# Tuning an Antibody Fv Against a Tryptophan-Rich Protein, One Residue at a Time

The target is a tryptophan-rich protein from the cyanobacterium Nostoc; the sequence shown may be one domain of it. The binder is an antibody Fv, a paired VH and VL. Every structure and every binding effect described here was computed, and none was measured.

Target: MTKKQKFPYLLGSKWTAQKKVDGWRHFQVVNRKNQGKWVYAEMVAACDPKVRFWINAKLLQDNSQWQAGWQTLQQIDELQQS

Starting design (VH, then VL): VH: DVKLVESGGGLVKPGGSLKLSCAASGFTFSDSYMSWVRQTPEKRLEWVAIIWSDGSGTYYSDSVKGRFTISRDNAKNTLYLQMSSLKSEDTAMYYCTRADYDDDENPYIAYWGQGTSVTVSS VL: DIQMTQSPASLSASVGETVTITCRASGNLYSSLAWYQQKQGKSPQLLVYNANTLADGVPSRFSGSGSGTQYSLKINSLQPEDFGSYYCQHDDLTSSTFGGGTKLEIK

Predicted complex (target, then binder):
């Protein structure tokens, strides 16, 4: 992979926070922006649009913090036990 | 009791405009994501538009983007759909819907209104 | 941009039979899938959410299953009131997708 961030499917992607962020687990990317070589994603909590923030999209590749999809608690438990 | 009542449907010519309303009661309207879903004469269900609980996000299917505007008035517990540049393929029963979330924070449509009929015909 | 393929499009069955309707998605839904029943002349009504959770008041002869991209609705011991149309659906903050529907008719 090149060192430049490339996220062709970032907008609209769904994520589960491994630790709750402001009380929520499920987030969706609703906006994106480029600043230099970095791509940033605006995350919005599925249940509360007031919980929203920008992150470097590279952080979504860290499976200890974010898992792809709106996973159930059981699905997350199964991943951690494997 | 959750109640969603649509109104404003009717017969309109291609190129025309129509504004649908949905009166909501029995729940905290300002906490709910709301959407419009339509059912075609062929009985297919098609999503039309979503509006977030505080109105800060609106999203549209590609078939209506640029022609329809979803809005809400949380003080009046009312959802709206402004339709413009209407086409024959917009002919459908239009439903107002409310989403709920399960314990895993996954959304699903929990409540549907009775629908209001829109016919676009020459 | 999830695409949903629901099958069969129509189904004839007798009272007392067991039927299965399937829904296939173009991407992983992580069990975020709902099923709706629509009786003639009525609005759709929620049957199942989160793939396998029955909505309140839905008879236990209905069950949902599946994960990933493939989901099913099973109706055991069909009753006369079960005939109508069935739809699967996936929802998120920015879009919604329905299956094409299954018309369940009395044989």

Prefixes mark the binder's chains: H: for heavy, L: for light. Residues without a prefix belong to the target. Numbering is sequential along each chain.

In the starting model, the heavy chain covered much of the site. H:Tyr33 and H:Trp52 packed on Pro49, and H:Trp52 also reached Val30 and Val44. H:Ser56 hydrogen-bonded to Arg52. The CDR-H3 loop lay along Trp24, Arg25 and His26 and extended to Trp70, with H:Asp104 and H:Glu105 providing acidic groups near Arg25. The light chain held the other side: L:Tyr30 packed on Ala68, Gly69 and Gln71, while CDR-L3 addressed Lys14 and Gln28.

Each trial below made one replacement in the parent sequence, meaning the best design at that point. A replacement was carried forward only if it was predicted to be advantageous.

## Trial 1: L:Asp92His

This CDR-L3 replacement was predicted to be severely damaging, so the parent sequence stayed unchanged. L:Asp92 had formed a salt bridge with Lys14, hydrogen-bonded to Gln28 and packed on both residues and Trp70. With histidine, the model did not settle on a trustworthy placement. A likely reason is charge: histidine lacks the negative charge that paired with the target's lysine.

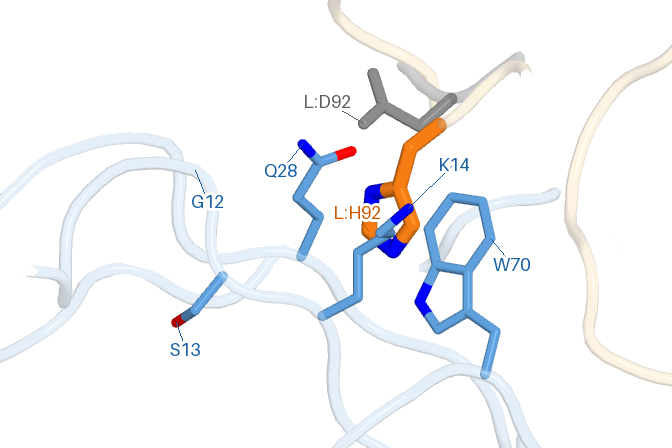
L:Asp92His, with the variant laid onto the earlier pose, near target residues Lys14, Gln28 and Trp70; the old side chain is gray, the new one orange and the target blue. Throughout, dashed lines are the polar contacts of just the one model drawn; some don't hold up in repeat predictions, and the text doesn't count them.

## Trial 2: L:Asp92Phe

Phenylalanine at the same position was also predicted to weaken binding greatly, and the parent sequence was kept. The contacts at stake were again those with Lys14, Gln28 and Trp70, and again no reliable placement emerged. Phenylalanine could in principle meet Trp70, but it can neither pair with a lysine's charge nor hydrogen-bond through its side chain, which probably matters more here.

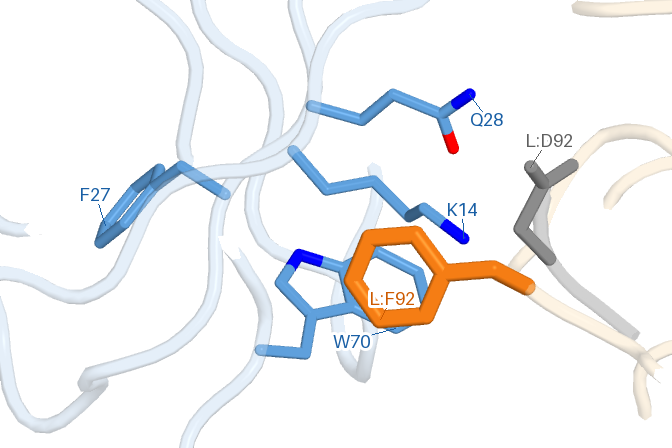
L:Asp92Phe, with the variant laid onto the earlier pose, near target residues Lys14, Gln28 and Trp70.

## Trial 3: H:Asn106His

Replacing this CDR-H3 asparagine was predicted to be advantageous, and histidine joined the parent sequence. H:Asn106 had hydrogen-bonded to His26; H:His106 hydrogen-bonded to the backbone of Trp70 instead. Nearby, H:Tyr101 gave up its contacts with Ala46 and packed on Trp24, while H:Tyr33 gained packing on Cys47. The new bond to Trp70 may account for part of the gain, though the surrounding shifts make its share uncertain.

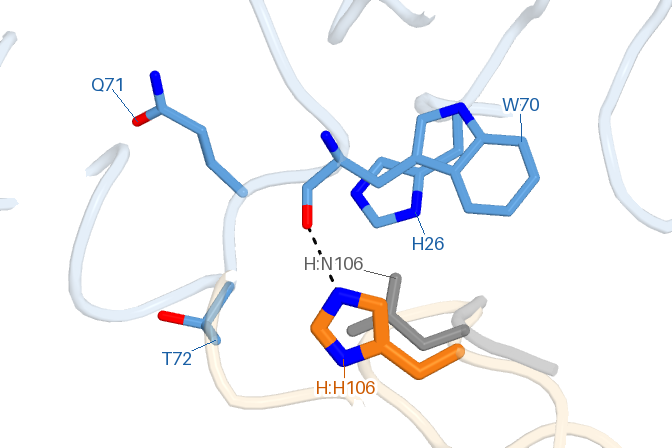
H:Asn106His near target residues His26, Trp70, Gln71 and Thr72.

## Trial 4: L:Asp91Asn

This replacement in CDR-L3 was predicted to strengthen binding, and it too was carried forward. The direct contacts explain little: L:Asp91 had no steady contact with the target, and L:Asn91 only grazed Trp70. Changes appeared elsewhere, with H:His106 now packing on Trp70, H:Glu105 on Cys47, and L:His90 hydrogen-bonding to Lys14. The replacement removed a negative charge, but the model does not show why that should help.

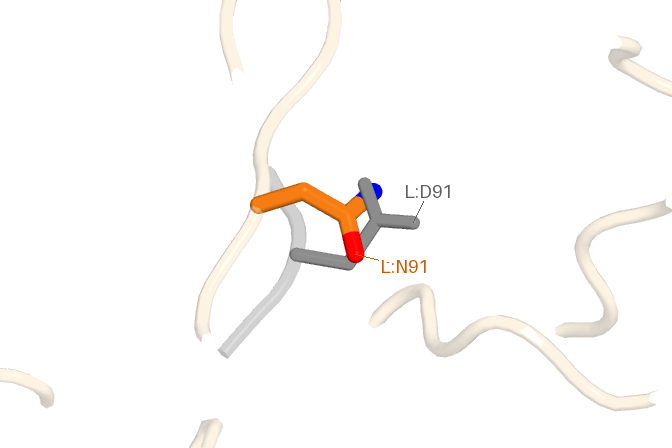
L:Asp91Asn, with no target residue close enough to be drawn.

## Trial 5: H:Tyr101Gly

Cutting this CDR-H3 tyrosine back to glycine was predicted to be severely damaging, and the parent sequence retained tyrosine. H:Tyr101 had packed on Cys47. Glycine has no side chain to do so, and the variant produced no dependable placement. Lost packing is the simplest inference, although glycine also makes a loop more flexible, and this trial cannot separate the two effects.

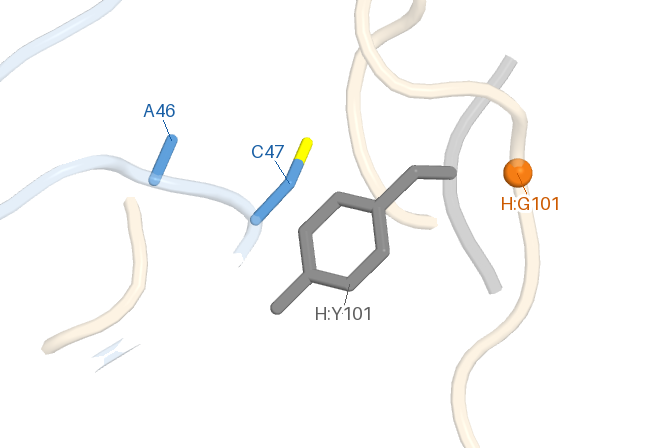
H:Tyr101Gly, with the variant laid onto the earlier pose, near target residues Ala46 and Cys47.

## Trial 6: H:His106Ile

Isoleucine in place of the newer histidine was predicted to be damaging, so H:His106 remained. The isoleucine still packed on Trp70 and added packing on His26, but the hydrogen bond to the backbone of Trp70 disappeared. L:Tyr30 also lost its packing on Trp70 and Gln71. The result suggests that greasy contact alone does not replace a polar group here.

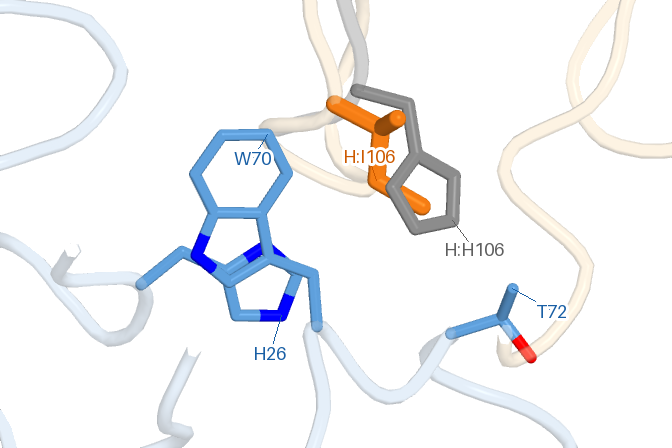
H:His106Ile near target residues His26, Trp70 and Thr72.

## Trial 7: H:Asp104Leu

A leucine at this CDR-H3 position was predicted to weaken binding severely, and aspartate was kept. H:Asp104 had used its side chain to hydrogen-bond to the backbone of Leu73 and had packed on Thr72. Leucine lost both contacts, leaving only the hydrogen bond from the binder's own backbone to His26. A nonpolar side chain cannot make the bond to Leu73, which probably contributed to the loss.

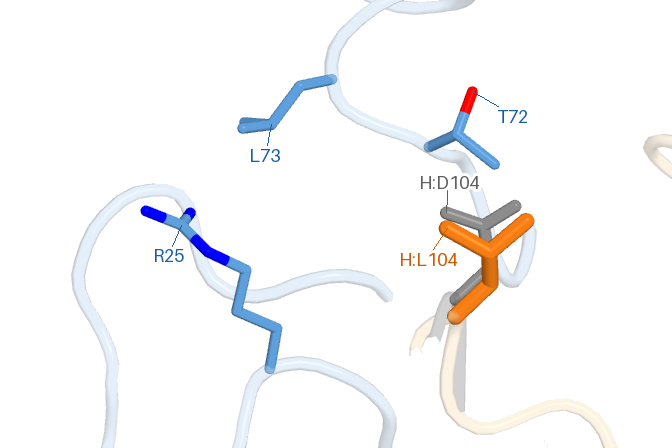
H:Asp104Leu near target residues Arg25, Thr72 and Leu73.

## Trial 8: L:Tyr30Phe

Removing the hydroxyl of this CDR-L1 tyrosine was predicted to be tolerated, with essentially no change in binding. As it brought no gain, the parent sequence kept tyrosine. L:Tyr30 had hydrogen-bonded to the backbone of Ala68 and packed on Gly69, Trp70 and Gln71. Phenylalanine lost the bond but preserved all of that packing, so the aromatic ring seems to matter more than the hydroxyl.

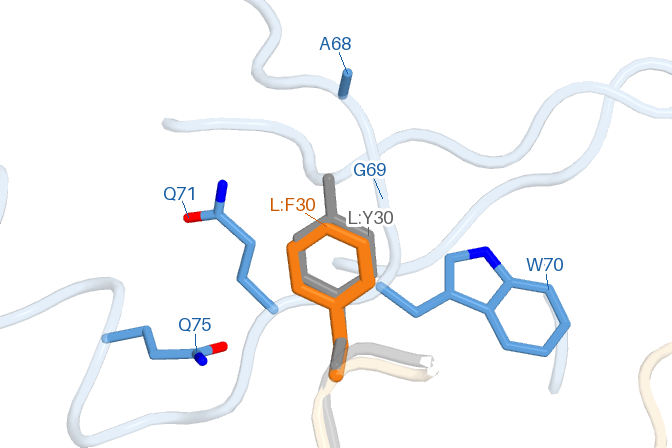
L:Tyr30Phe near target residues Ala68, Gly69, Trp70 and Gln71.

## Trial 9: L:Asp92Glu

Exchanging one acid for another was predicted to be damaging, though less so than histidine or phenylalanine at this position. The parent sequence kept L:Asp92. Glutamate preserved the salt bridge with Lys14 and the hydrogen bond to Gln28, but no longer packed on Gln28 or Trp70. Negative charge therefore appears useful but insufficient: the longer side chain seems to fit less well.

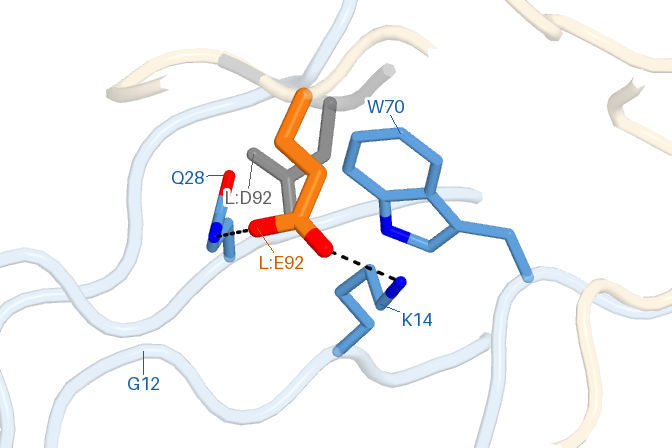
L:Asp92Glu near target residues Lys14, Gln28 and Trp70.

## Trial 10: H:Glu105Gly

Glycine at this CDR-H3 position was predicted to be severely damaging, and H:Glu105 stayed. The glutamate had packed on Trp24, Arg25, His26 and Cys47, while its side chain hydrogen-bonded to the backbone of Arg25 and His26. Glycine removes all of these side-chain contacts, and no credible placement was found. Their loss is a plausible cause, with added loop flexibility a possible second one.

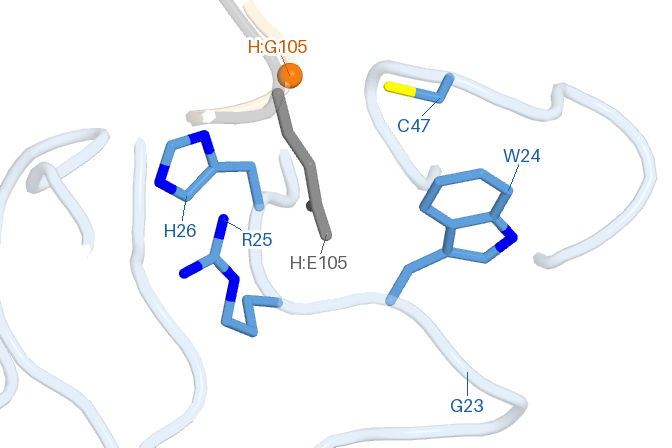
H:Glu105Gly, with the variant laid onto the earlier pose, near target residues Trp24, Arg25, His26 and Cys47.

## Trial 11: L:Leu93Tyr

Tyrosine at this CDR-L3 position was predicted to weaken binding, so leucine was retained. L:Leu93 had packed on Gln28, Val44 and Ala46, with its backbone hydrogen-bonded to Gln28. L:Tyr93 packed on Ala46 and Cys47 but lost the other contacts. L:Asp92 also lost its hydrogen bond to Gln28, and L:His90 its bond to Lys14. The larger side chain probably disturbed its neighbors.

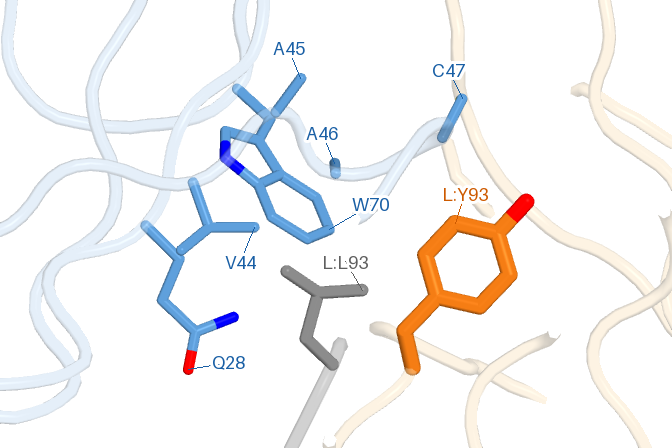
L:Leu93Tyr near target residues Gln28, Val44, Ala46 and Cys47.

## Trial 12: H:Asp104Ile

Isoleucine was predicted to be severely damaging here, as leucine had been, and the parent sequence kept H:Asp104. This time packing on Thr72 survived, as did the backbone hydrogen bond to His26. What vanished was the side chain's hydrogen bond to the backbone of Leu73. Together, the two variants suggest that a polar side chain is important at this position.

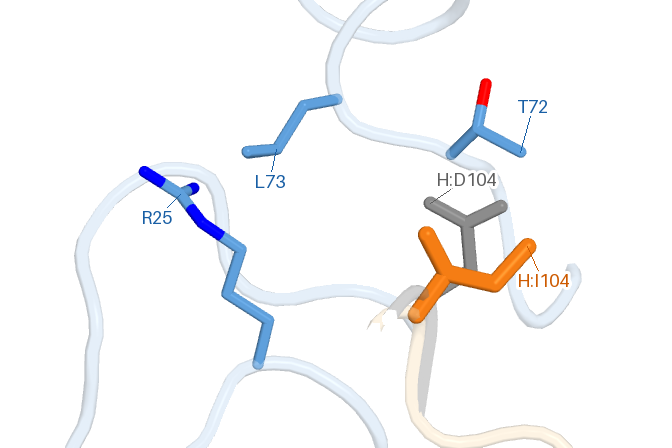
H:Asp104Ile near target residues Arg25, Thr72 and Leu73.

## Trial 13: H:Tyr59Leu

This CDR-H2 replacement was predicted to weaken binding greatly, and tyrosine remained. That is more than its direct contacts would suggest, since H:Tyr59 only brushed Val30 and leucine had no steady contact at all. Elsewhere, H:Trp52 lost packing on Val30, H:Asp54 lost packing on Pro49, and H:Ser56 lost its hydrogen bond to Arg52. H:Tyr59 may therefore support its neighbors, but this remains tentative.

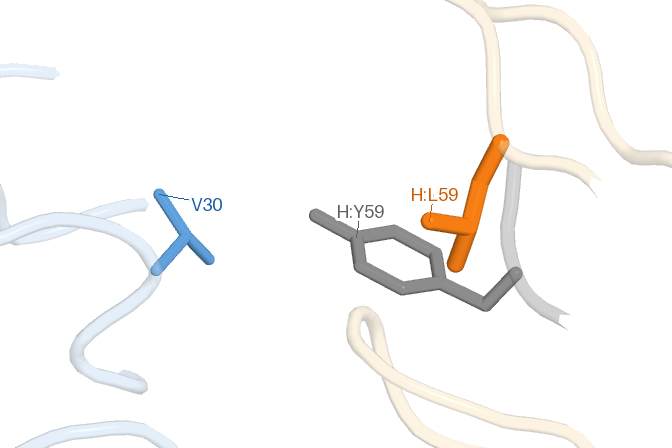
H:Tyr59Leu near target residue Val30.

## Trial 14: H:His106Asn

Returning this position to asparagine, now alongside L:Asn91, was predicted to be severely damaging, so histidine stayed. H:His106 had hydrogen-bonded to the backbone of Trp70 and packed on its side chain; asparagine merely skimmed Thr72. L:Tyr30 also lost packing on Trp70 and Gln71. Asparagine is polar but has no aromatic ring, which may be why it could not replace histidine.

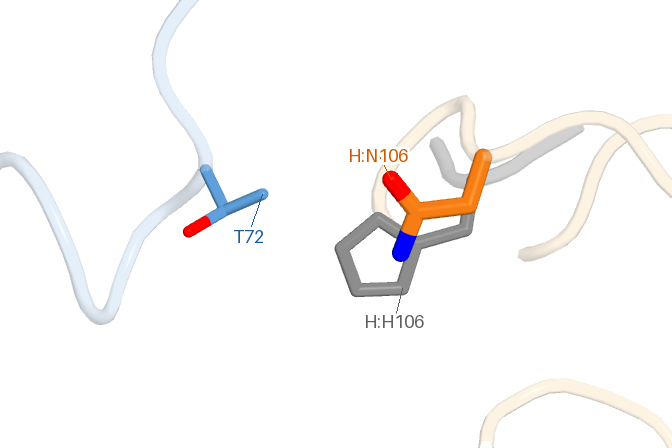
H:His106Asn, with the old binder laid onto the new pose, near target residue Thr72.

## Trial 15: H:Pro107Leu

Leucine in place of this CDR-H3 proline was predicted to be advantageous and entered the parent sequence. Both residues packed on Trp70, and no other contact changed, so the contacts do not explain the gain. Leucine's larger nonpolar side chain might suit the tryptophan better, but that is only an inference.

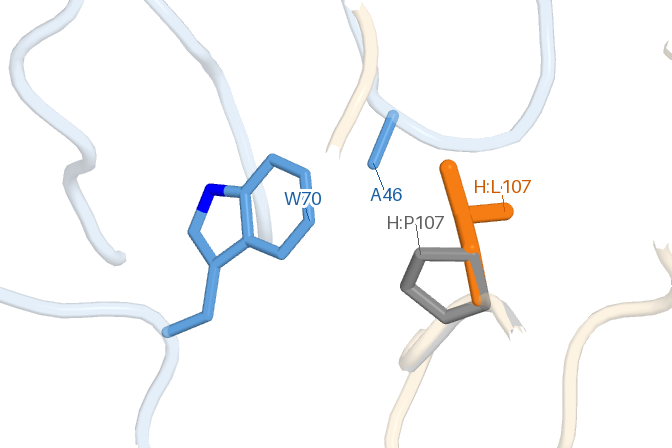
H:Pro107Leu near target residues Ala46 and Trp70.

## Trial 16: L:Asn91Thr

Threonine at this CDR-L3 position was predicted to be tolerated, leaving binding about the same, and the parent sequence kept asparagine. Each residue made only a marginal contact with Trp70. Both are polar and uncharged, which is consistent with their similar results.

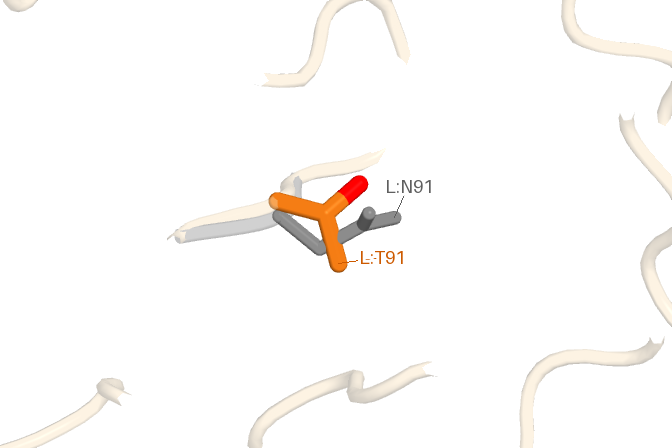
L:Asn91Thr, with no target residue close enough to be drawn.

## The Final Design

The best design combined H:Asn106His, L:Asp91Asn and H:Pro107Leu, and was predicted to bind far more strongly than the starting design.

Final design (VH, then VL): VH: DVKLVESGGGLVKPGGSLKLSCAASGFTFSDSYMSWVRQTPEKRLEWVAIIWSDGSGTYYSDSVKGRFTISRDNAKNTLYLQMSSLKSEDTAMYYCTRADYDDDEHLYIAYWGQGTSVTVSS VL: DIQMTQSPASLSASVGETVTITCRASGNLYSSLAWYQQKQGKSPQLLVYNANTLADGVPSRFSGSGSGTQYSLKINSLQPEDFGSYYCQHNDLTSSTFGGGTKLEIK

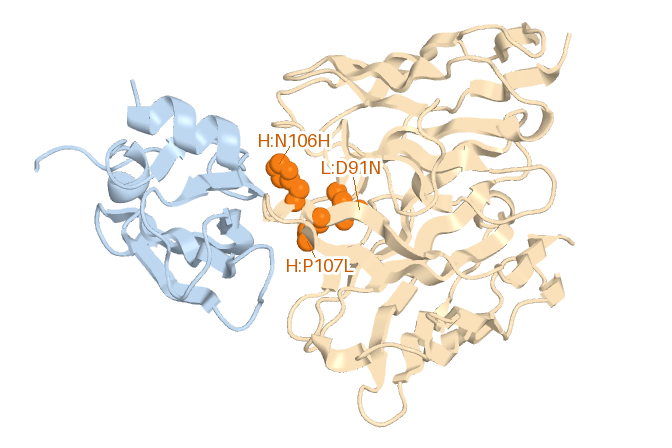
The whole final complex, with the target in pale blue, the binder in pale orange and the side chains that differ from the start as orange spheres.

## What This Target Wants from a Binder

The predictions favor a CDR-H3 that combines acidic, aromatic and nonpolar side chains. H:Asp104 should stay polar to reach the backbone of Leu73; both nonpolar replacements were predicted to be severely damaging. H:Glu105 and H:Tyr101 should keep substantial side chains against the stretch from Trp24 to His26 and Cys47, though only glycine was tried at either position.

Trp70 is a central feature. Histidine at H:106 was predicted to surpass both asparagine and isoleucine, perhaps because it pairs a hydrogen bond with packing. Leucine was favored at H:107, and an aromatic ring at L:30, with or without its hydroxyl.

On the light chain, L:92 favors a compact acid facing Lys14 and Gln28: neutral or aromatic replacements fared very poorly, and even glutamate was worse. L:93 favors leucine over bulky tyrosine. At L:91, uncharged polar residues were favored, for reasons the contacts leave open. H:Tyr59 is best kept despite its slight contact.

H:Tyr33, H:Trp52 and H:Ser56 also line the modelled interface, but they were never varied, so their importance remains untested.